# Shaping a nanobody against Alba

The target was the DNA/RNA-binding protein Alba from *Nanoarchaeum equitans*.

Target sequence: MPEVFIGKKPLTNYVMAVVMQFMQGANEVVIKARGRNISRAVDVAERVRKRFLAGQVDVGDIKIDSEEVVDPATGQKRTVSTIEIKLVKK

Starting nanobody, numbered sequentially: ELQLVESGGGLVQAGGSLTVSCAASGFVSPNDYQHWSRQAPGKERELVATIFPKNRPVYADTVKGRFTISRDNAKNTLYLQMNSLKPEDTAMYYCARWPPTRDDAEYWGQGTQVTVSG

The predicted pose of the binder on its target:
């Protein structure tokens, strides 16, 4: 199942990555993000669903969770929220 | 500033062929995403064909095998060759350009009407 991880690049890069997967025959694409990138993941999903592939995909499952990460420089632990947004072909 | 102008639309009989063009005034990077979308009356705009970096075309299932997207860098022009046209292909056809480095940069033309009678 194709996955797109949301990072710091312009949103258009992620939107087009998702669109490309569907146009190449994927039936589902999972958008994944952590922490501050969660809102960007929602923005990507909505842009694909409402603009680029309007009427062709919809939001399926959304999974939220959290994980501990360790700062490699300091060794400090912190908890980071996570999201997985599944877009499904209608 | 970039301007996109579509042309080549018209009336064609079912089973026929038509090519629409999109001329760009200004620089278009070979790394930009360029695509054709269409909108029939009362329907949502749908993505028809995209040309990705390295000249890689991708098509919607509804047009695969019938339509061909291409570009001519020397003429700064994007094309959509449409073969085996059906009445359901009737729509306003728009070209668009997406620079990959800008979130808010979306450039669309005014559209060209394609009508397939059958």
């Amino acid at each position: 199942m194709p996955e797109v991880f949301i990072g710091k690049k312009p949103l258009t890069n992620y939107v087009m990555a998702v669109v490309m997967q569907f146009m190449q025959g994927a039936n589902e694409v999972v958008i994944k993000a952590r922490g501050r990138n969660i809102s960007r993941a929602v923005d990507v999903a909505e842009r694909v669903r409402k603009r680029f592939l309007a009427g062709q995909v919809d939001v399926g499952d959304i999974k939220i969770d959290s994980e501990e990460v360790v700062d490699p420089a300091t060794g400090q632990k912190r908890t980071v929220s996570t999201i997985e947004i599944k877009l499904v072909k209608k | 500033e970039l301007q996109l102008v579509e042309s080549g639309g018209g009336l064609v009989q079912a089973g026929g062929s038509l090519t629409v063009s999109c001329a760009a005034s200004g620089f278009v990077s070979p790394n930009d995403y360029q695509h054709w979308s269409r909108q029939a009356p009362g329907k949502e705009r749908e993505l028809v064909a995209t040309i990705f970096p390295k000249n890689r075309p991708v098509y919607a299932d509804t047009v695969k095998g019938r339509f061909t997207i291409s570009r001519d860098n020397a003429k700064n022009t994007l094309y959509l060759q449409m073969n085996s046209l059906k009445p359901e292909d009737t729509a306003m056809y728009y070209c668009a350009r997406w620079p990959p480095t800008r979130d808010d940069a979306e450039y669309w033309g005014q559209g060209t009407q394609v009508t397939v009678s059958g």

All structures and effects on binding were computed, not measured.

## CDR2 and CDR3

The first mutant carried N55G/V58A in CDR2. The starting design had no reliably modelled binding mode, so its residues had no assignable partners. Predicted affinity stayed about level, and the start was kept. The smaller side chains left the placement just as uncertain.

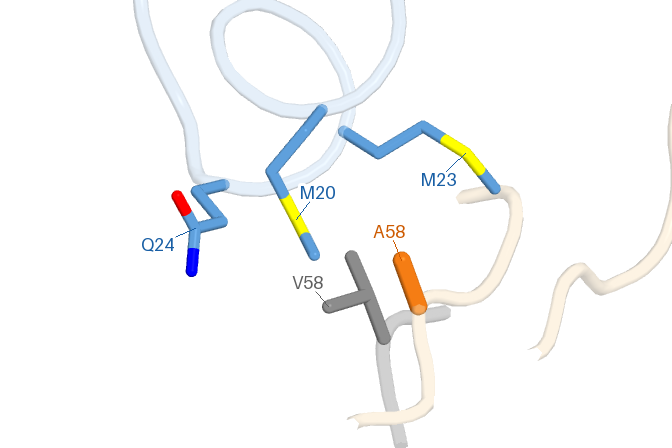
V58A near target Met20, Met23 and Gln24, with the old side chain gray, the new one orange and target residues blue. These views use one predicted model apiece and draw its polar contacts as dashes; the text counts only contacts that most of the models share.

T50S/R102Y/D103T trimmed a CDR2 residue and removed two charges from CDR3, again with no known contacts. It probably scored below the start and was dropped. No dependable complex emerged to explain why.

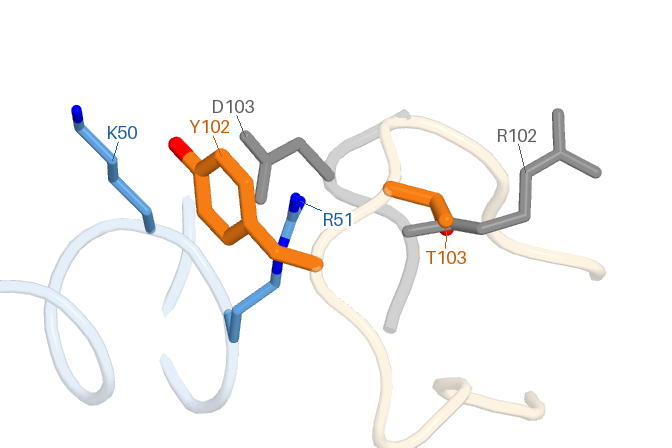
D103T and R102Y near target Lys50 and Arg51, with the old binder superimposed on the new pose.

R56I/P57T/V58G replaced three consecutive CDR2 residues, likewise without assigned partners. Predicted affinity rose sharply, making this the best design so far. The nanobody now adopted a defined position: its Thr57 made a backbone hydrogen bond to target Gln24, while its Ile56 grazed Gln24 and its Gly58 brushed Met23 and Gln24. Removing a rigid proline and a branched valine may have let the backbone approach the target helix, though no substitution could be credited alone.

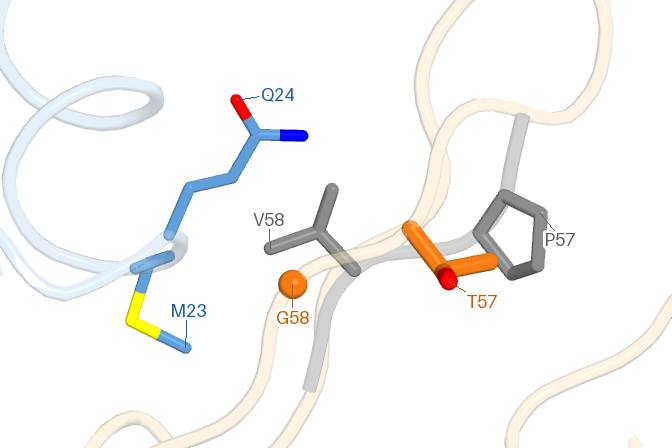
V58G and P57T beside target Met23 and Gln24.

## Around target Met16, Met23 and Phe52

T57P/G58A/W98D altered two of those new residues along with binder Trp98, which rested against target Phe52. The calculation strongly disfavored it, and the defined binding mode disappeared. Proline restricts the backbone and lacks an amide hydrogen, while aspartate is a poor partner for an aromatic ring, so either could have contributed.

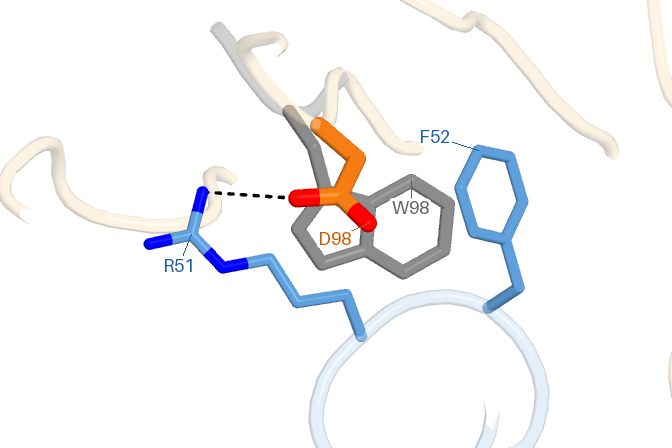
W98D near target Arg51 and Phe52, with the old binder superimposed on the new pose.

In G58I/E106D, the glycine beside target Met23 and Gln24 gained bulk, and the glutamate salt-bridged to target Arg51 was shortened. Predicted affinity fell steeply. The nanobody could no longer be placed reliably; isoleucine may have crowded the helix, or aspartate may have fallen short of the arginine.

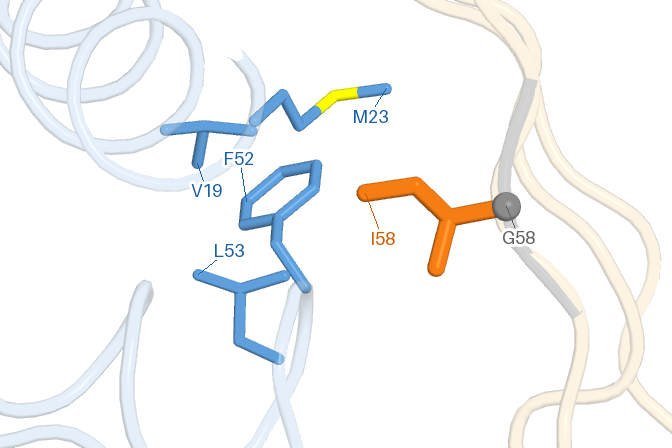
G58I near target Val19, Met23, Phe52 and Leu53, with the old binder overlaid on the new pose.

Y33V/F52Y/Y59M changed three binder aromatics. Tyr33 in CDR1 had lain against target Met16 and Phe52, binder Phe52 had covered target Met20, and Tyr59 had shared a main-chain hydrogen bond with target Met23. The mutant scored far below the best design so far. Without a trustworthy complex, the cause remained unclear.

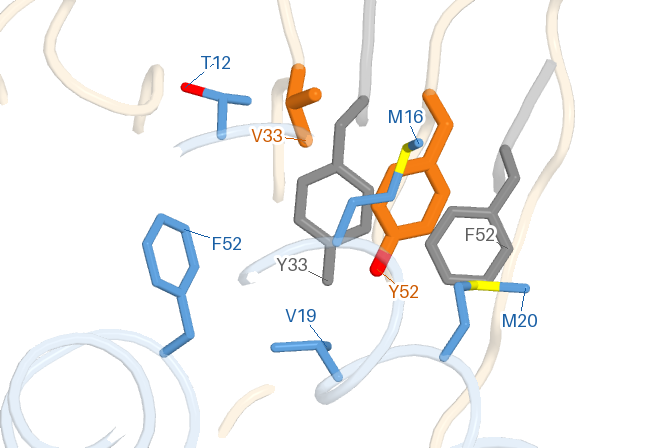
F52Y and Y33V among target Thr12, Met16, Val19, Met20 and Phe52.

Y33V/T57L/P100T repeated the CDR1 substitution, replaced the threonine bonded to target Gln24, and changed a proline that skimmed target Pro10, Thr12 and Asn13. It was predicted to be tolerated, with no clear gain, and was not carried forward. Binder Val33 still met target Met16, Thr100 kept the proline's light contacts, and Leu57 only grazed Gln24. Binder Thr50 left target Met23, but binder Phe52 gained Val19 and Met23, and binder Pro53 gained Met16. This new packing may have offset the losses.

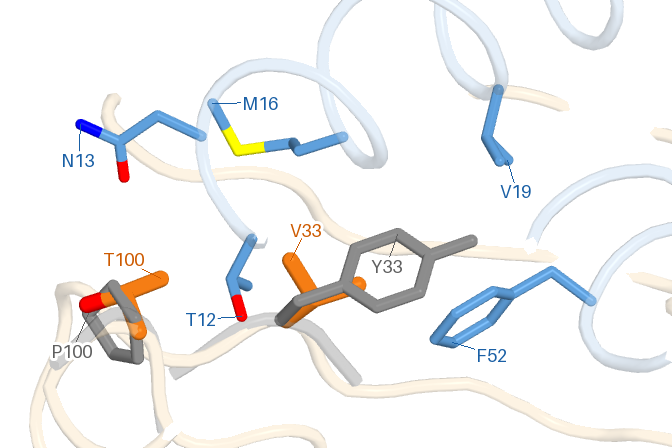
Y33V and P100T with target Thr12, Asn13, Met16, Val19 and Phe52.

## Around target Thr12 and Met20

D103Y replaced a CDR3 aspartate that hydrogen-bonded to the backbone of target Leu11 and Thr12 and to the Thr12 side chain. It also leaned on Leu11 and bonded through its own backbone to target Arg47. This single substitution was predicted to be severely damaging, and no convincing complex remained. A large neutral ring probably could not replace a compact carboxylate accepting hydrogen bonds at the start of a helix.

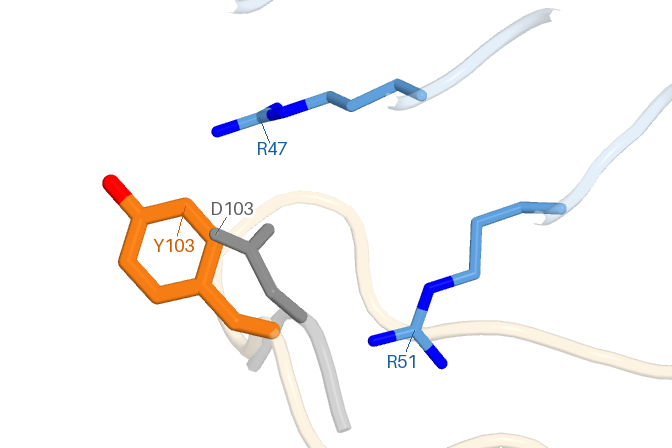
D103Y near target Arg47 and Arg51, with the old binder overlaid on the new pose.

F52Y/K54S/W98D changed the binder's rings on target Met20 and Phe52, plus a lysine with no lasting contact. Predicted affinity dropped heavily, and the placement became uncertain. As in the earlier W98D mutant, putting charge against a hydrophobic surface was a plausible but unisolated cause.

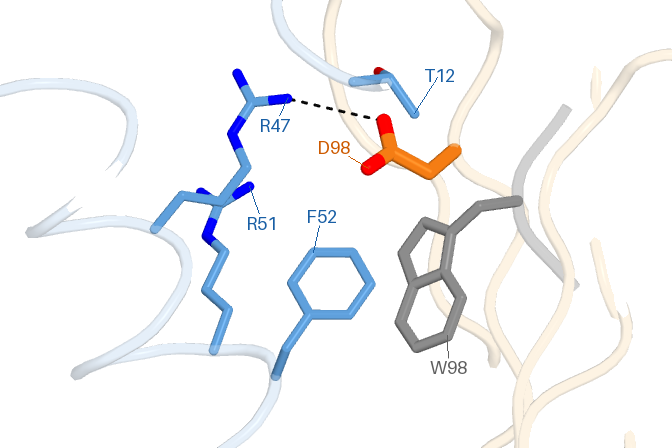
W98D with target Thr12, Arg47, Arg51 and Phe52.

T50R/Y59W/W98F enlarged two binder residues that met target Met23 and shrank the ring on target Phe52. It was strongly disfavored by the calculation, which found no reliable arrangement. A long, charged arginine may have fitted poorly where threonine had nestled against methionine, although the ring changes could also have mattered.

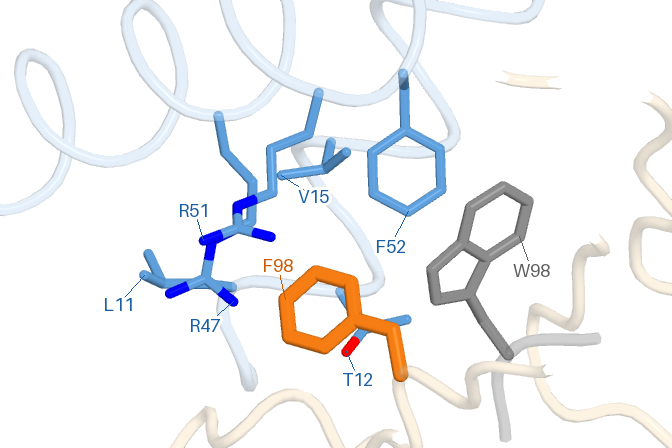
W98F among target Leu11, Thr12, Val15, Arg47, Arg51 and Phe52.

F52D alone exchanged the binder's ring on target Met20 for a small acid. Predicted affinity rose, and this became the best design so far. Asp52 only brushed Met20, but binder Thr50 and Ile56 now packed against it. Binder Tyr33 traded target Phe52 for Thr12, and binder Asp103 lost its hydrogen bonds to Thr12. Removing the ring perhaps let its neighbours close around the methionine.

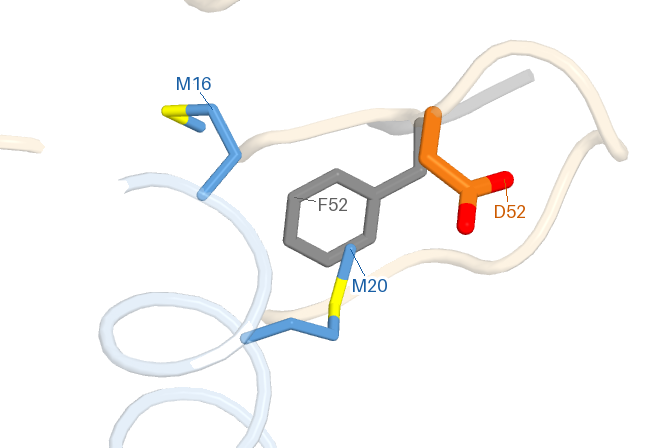
F52D beside target Met16 and Met20.

## CDR1 and the neighbouring loops

Q34L changed a CDR1 glutamine with no persistent target contact. It scored below the best design so far and was set aside. Leu34 made no lasting contact either, yet the interface shifted. Binder Tyr33 moved from target Thr12 to Met20, binder Ile56 left Met20, and binder Trp98 lost its hydrogen bond to Thr12. Framework Glu44 and Arg45 gained bonds to the backbone of target Gly55 and Arg51, respectively. The effect was presumably indirect, through loop positioning.

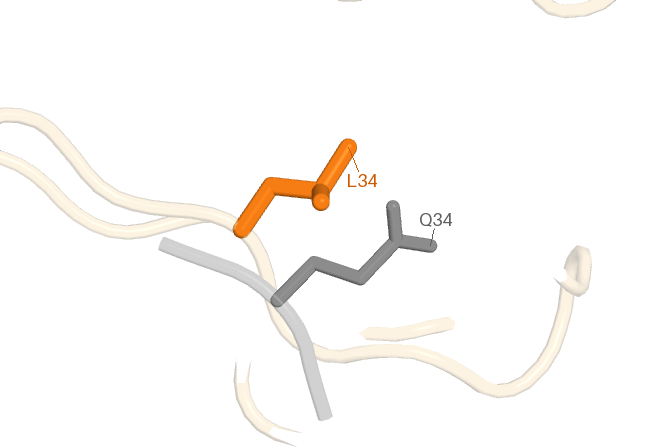
Q34L, with no target residue near enough to draw.

W98L/T101S made two CDR3 residues smaller. Trp98 had hydrogen-bonded to target Thr12 and pressed against Thr12, Val15, Met16 and Phe52, while Thr101 had skimmed target Pro10 and Thr12. The calculation strongly favored the pair, which gave the new best design so far. Leu98 retained target Met16 and Phe52, and Ser101 had no stable partner. Binder Pro100 settled onto target Asn13, while binder Glu106 lost its packing on target Phe52. Leucine may have fitted this hydrophobic patch more comfortably, but its share could not be separated from serine's.

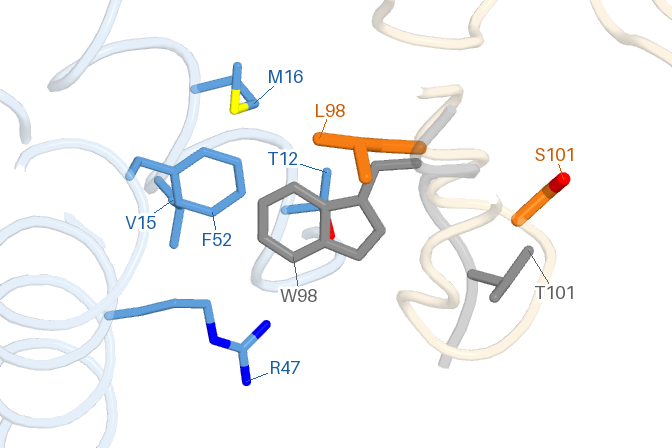
W98L and T101S with target Thr12, Val15, Met16, Arg47 and Phe52.

I56S/G58A/D103G changed the isoleucine resting on target Met20, the glycine lightly touching target Met20, Met23 and Gln24, and an aspartate that by now had no steady partner. Predicted affinity fell sharply. Binder Ser56 only grazed Met20 and Gln24, while Ala58 pressed against all the glycine's neighbours. Binder Thr50 and Asp52 lost packing on Met23 and Met20, respectively, and binder Tyr59 lost its main-chain bond to Met23. New hydrogen bonds, from the binder's Gly103 backbone to target Thr12 and from its Lys64 to the Met23 backbone, apparently did not compensate. Even a methyl at position 58 may have displaced CDR2, though losing isoleucine could also explain the result.

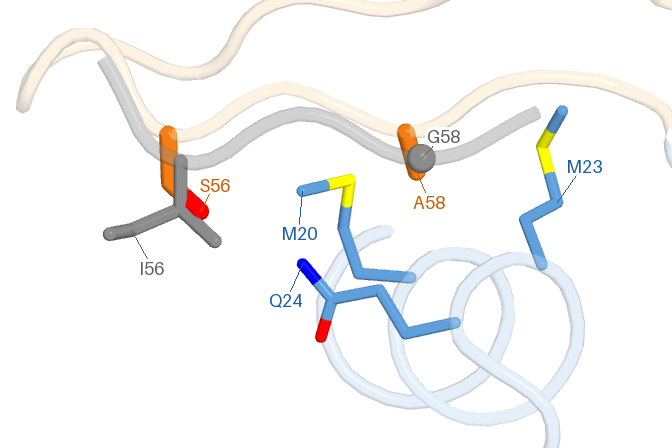
G58A and I56S beside target Met20, Met23 and Gln24.

## The whole interface

The best design overall was the W98L/T101S mutant, which also carried R56I/P57T/V58G and F52D. It scored far above the start, with a confidently predicted interface.

Final sequence: ELQLVESGGGLVQAGGSLTVSCAASGFVSPNDYQHWSRQAPGKERELVATIDPKNITGYADTVKGRFTISRDNAKNTLYLQMNSLKPEDTAMYYCARLPPSRDDAEYWGQGTQVTVSG

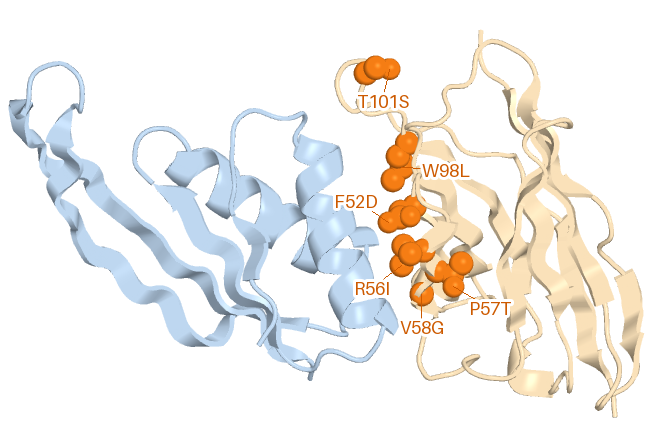
The final complex, with the target pale blue, the binder pale orange and side chains that differ from the start as orange spheres.

The predictions favored modestly sized side chains around Alba's methionines. Binder Leu47 and Thr50 covered target Met23, while Thr50, Asp52 and Ile56 surrounded target Met20. Binder Thr57 and Tyr59 made backbone hydrogen bonds to target Gln24 and Met23, with glycine apparently preferred between them.

Further along, the favored design placed aliphatic Leu98 on target Met16 and Phe52, with the rings of Tyr33 and Pro100 over target Thr12 and Asn13. Binder acids supplied polar anchors: Asp104 bonded to target Leu11 and Thr12, as Asp103 once had, and Glu106 and Asp61 paired with target Arg51 and Lys89.

The calculations argued directly against leucine at binder position 34 and against tyrosine in place of a hydrogen-bonding Asp103. Larger residues at 58, tyrosine at 52, arginine at 50 and aspartate at 98 also looked worth avoiding, though they were only seen alongside other substitutions.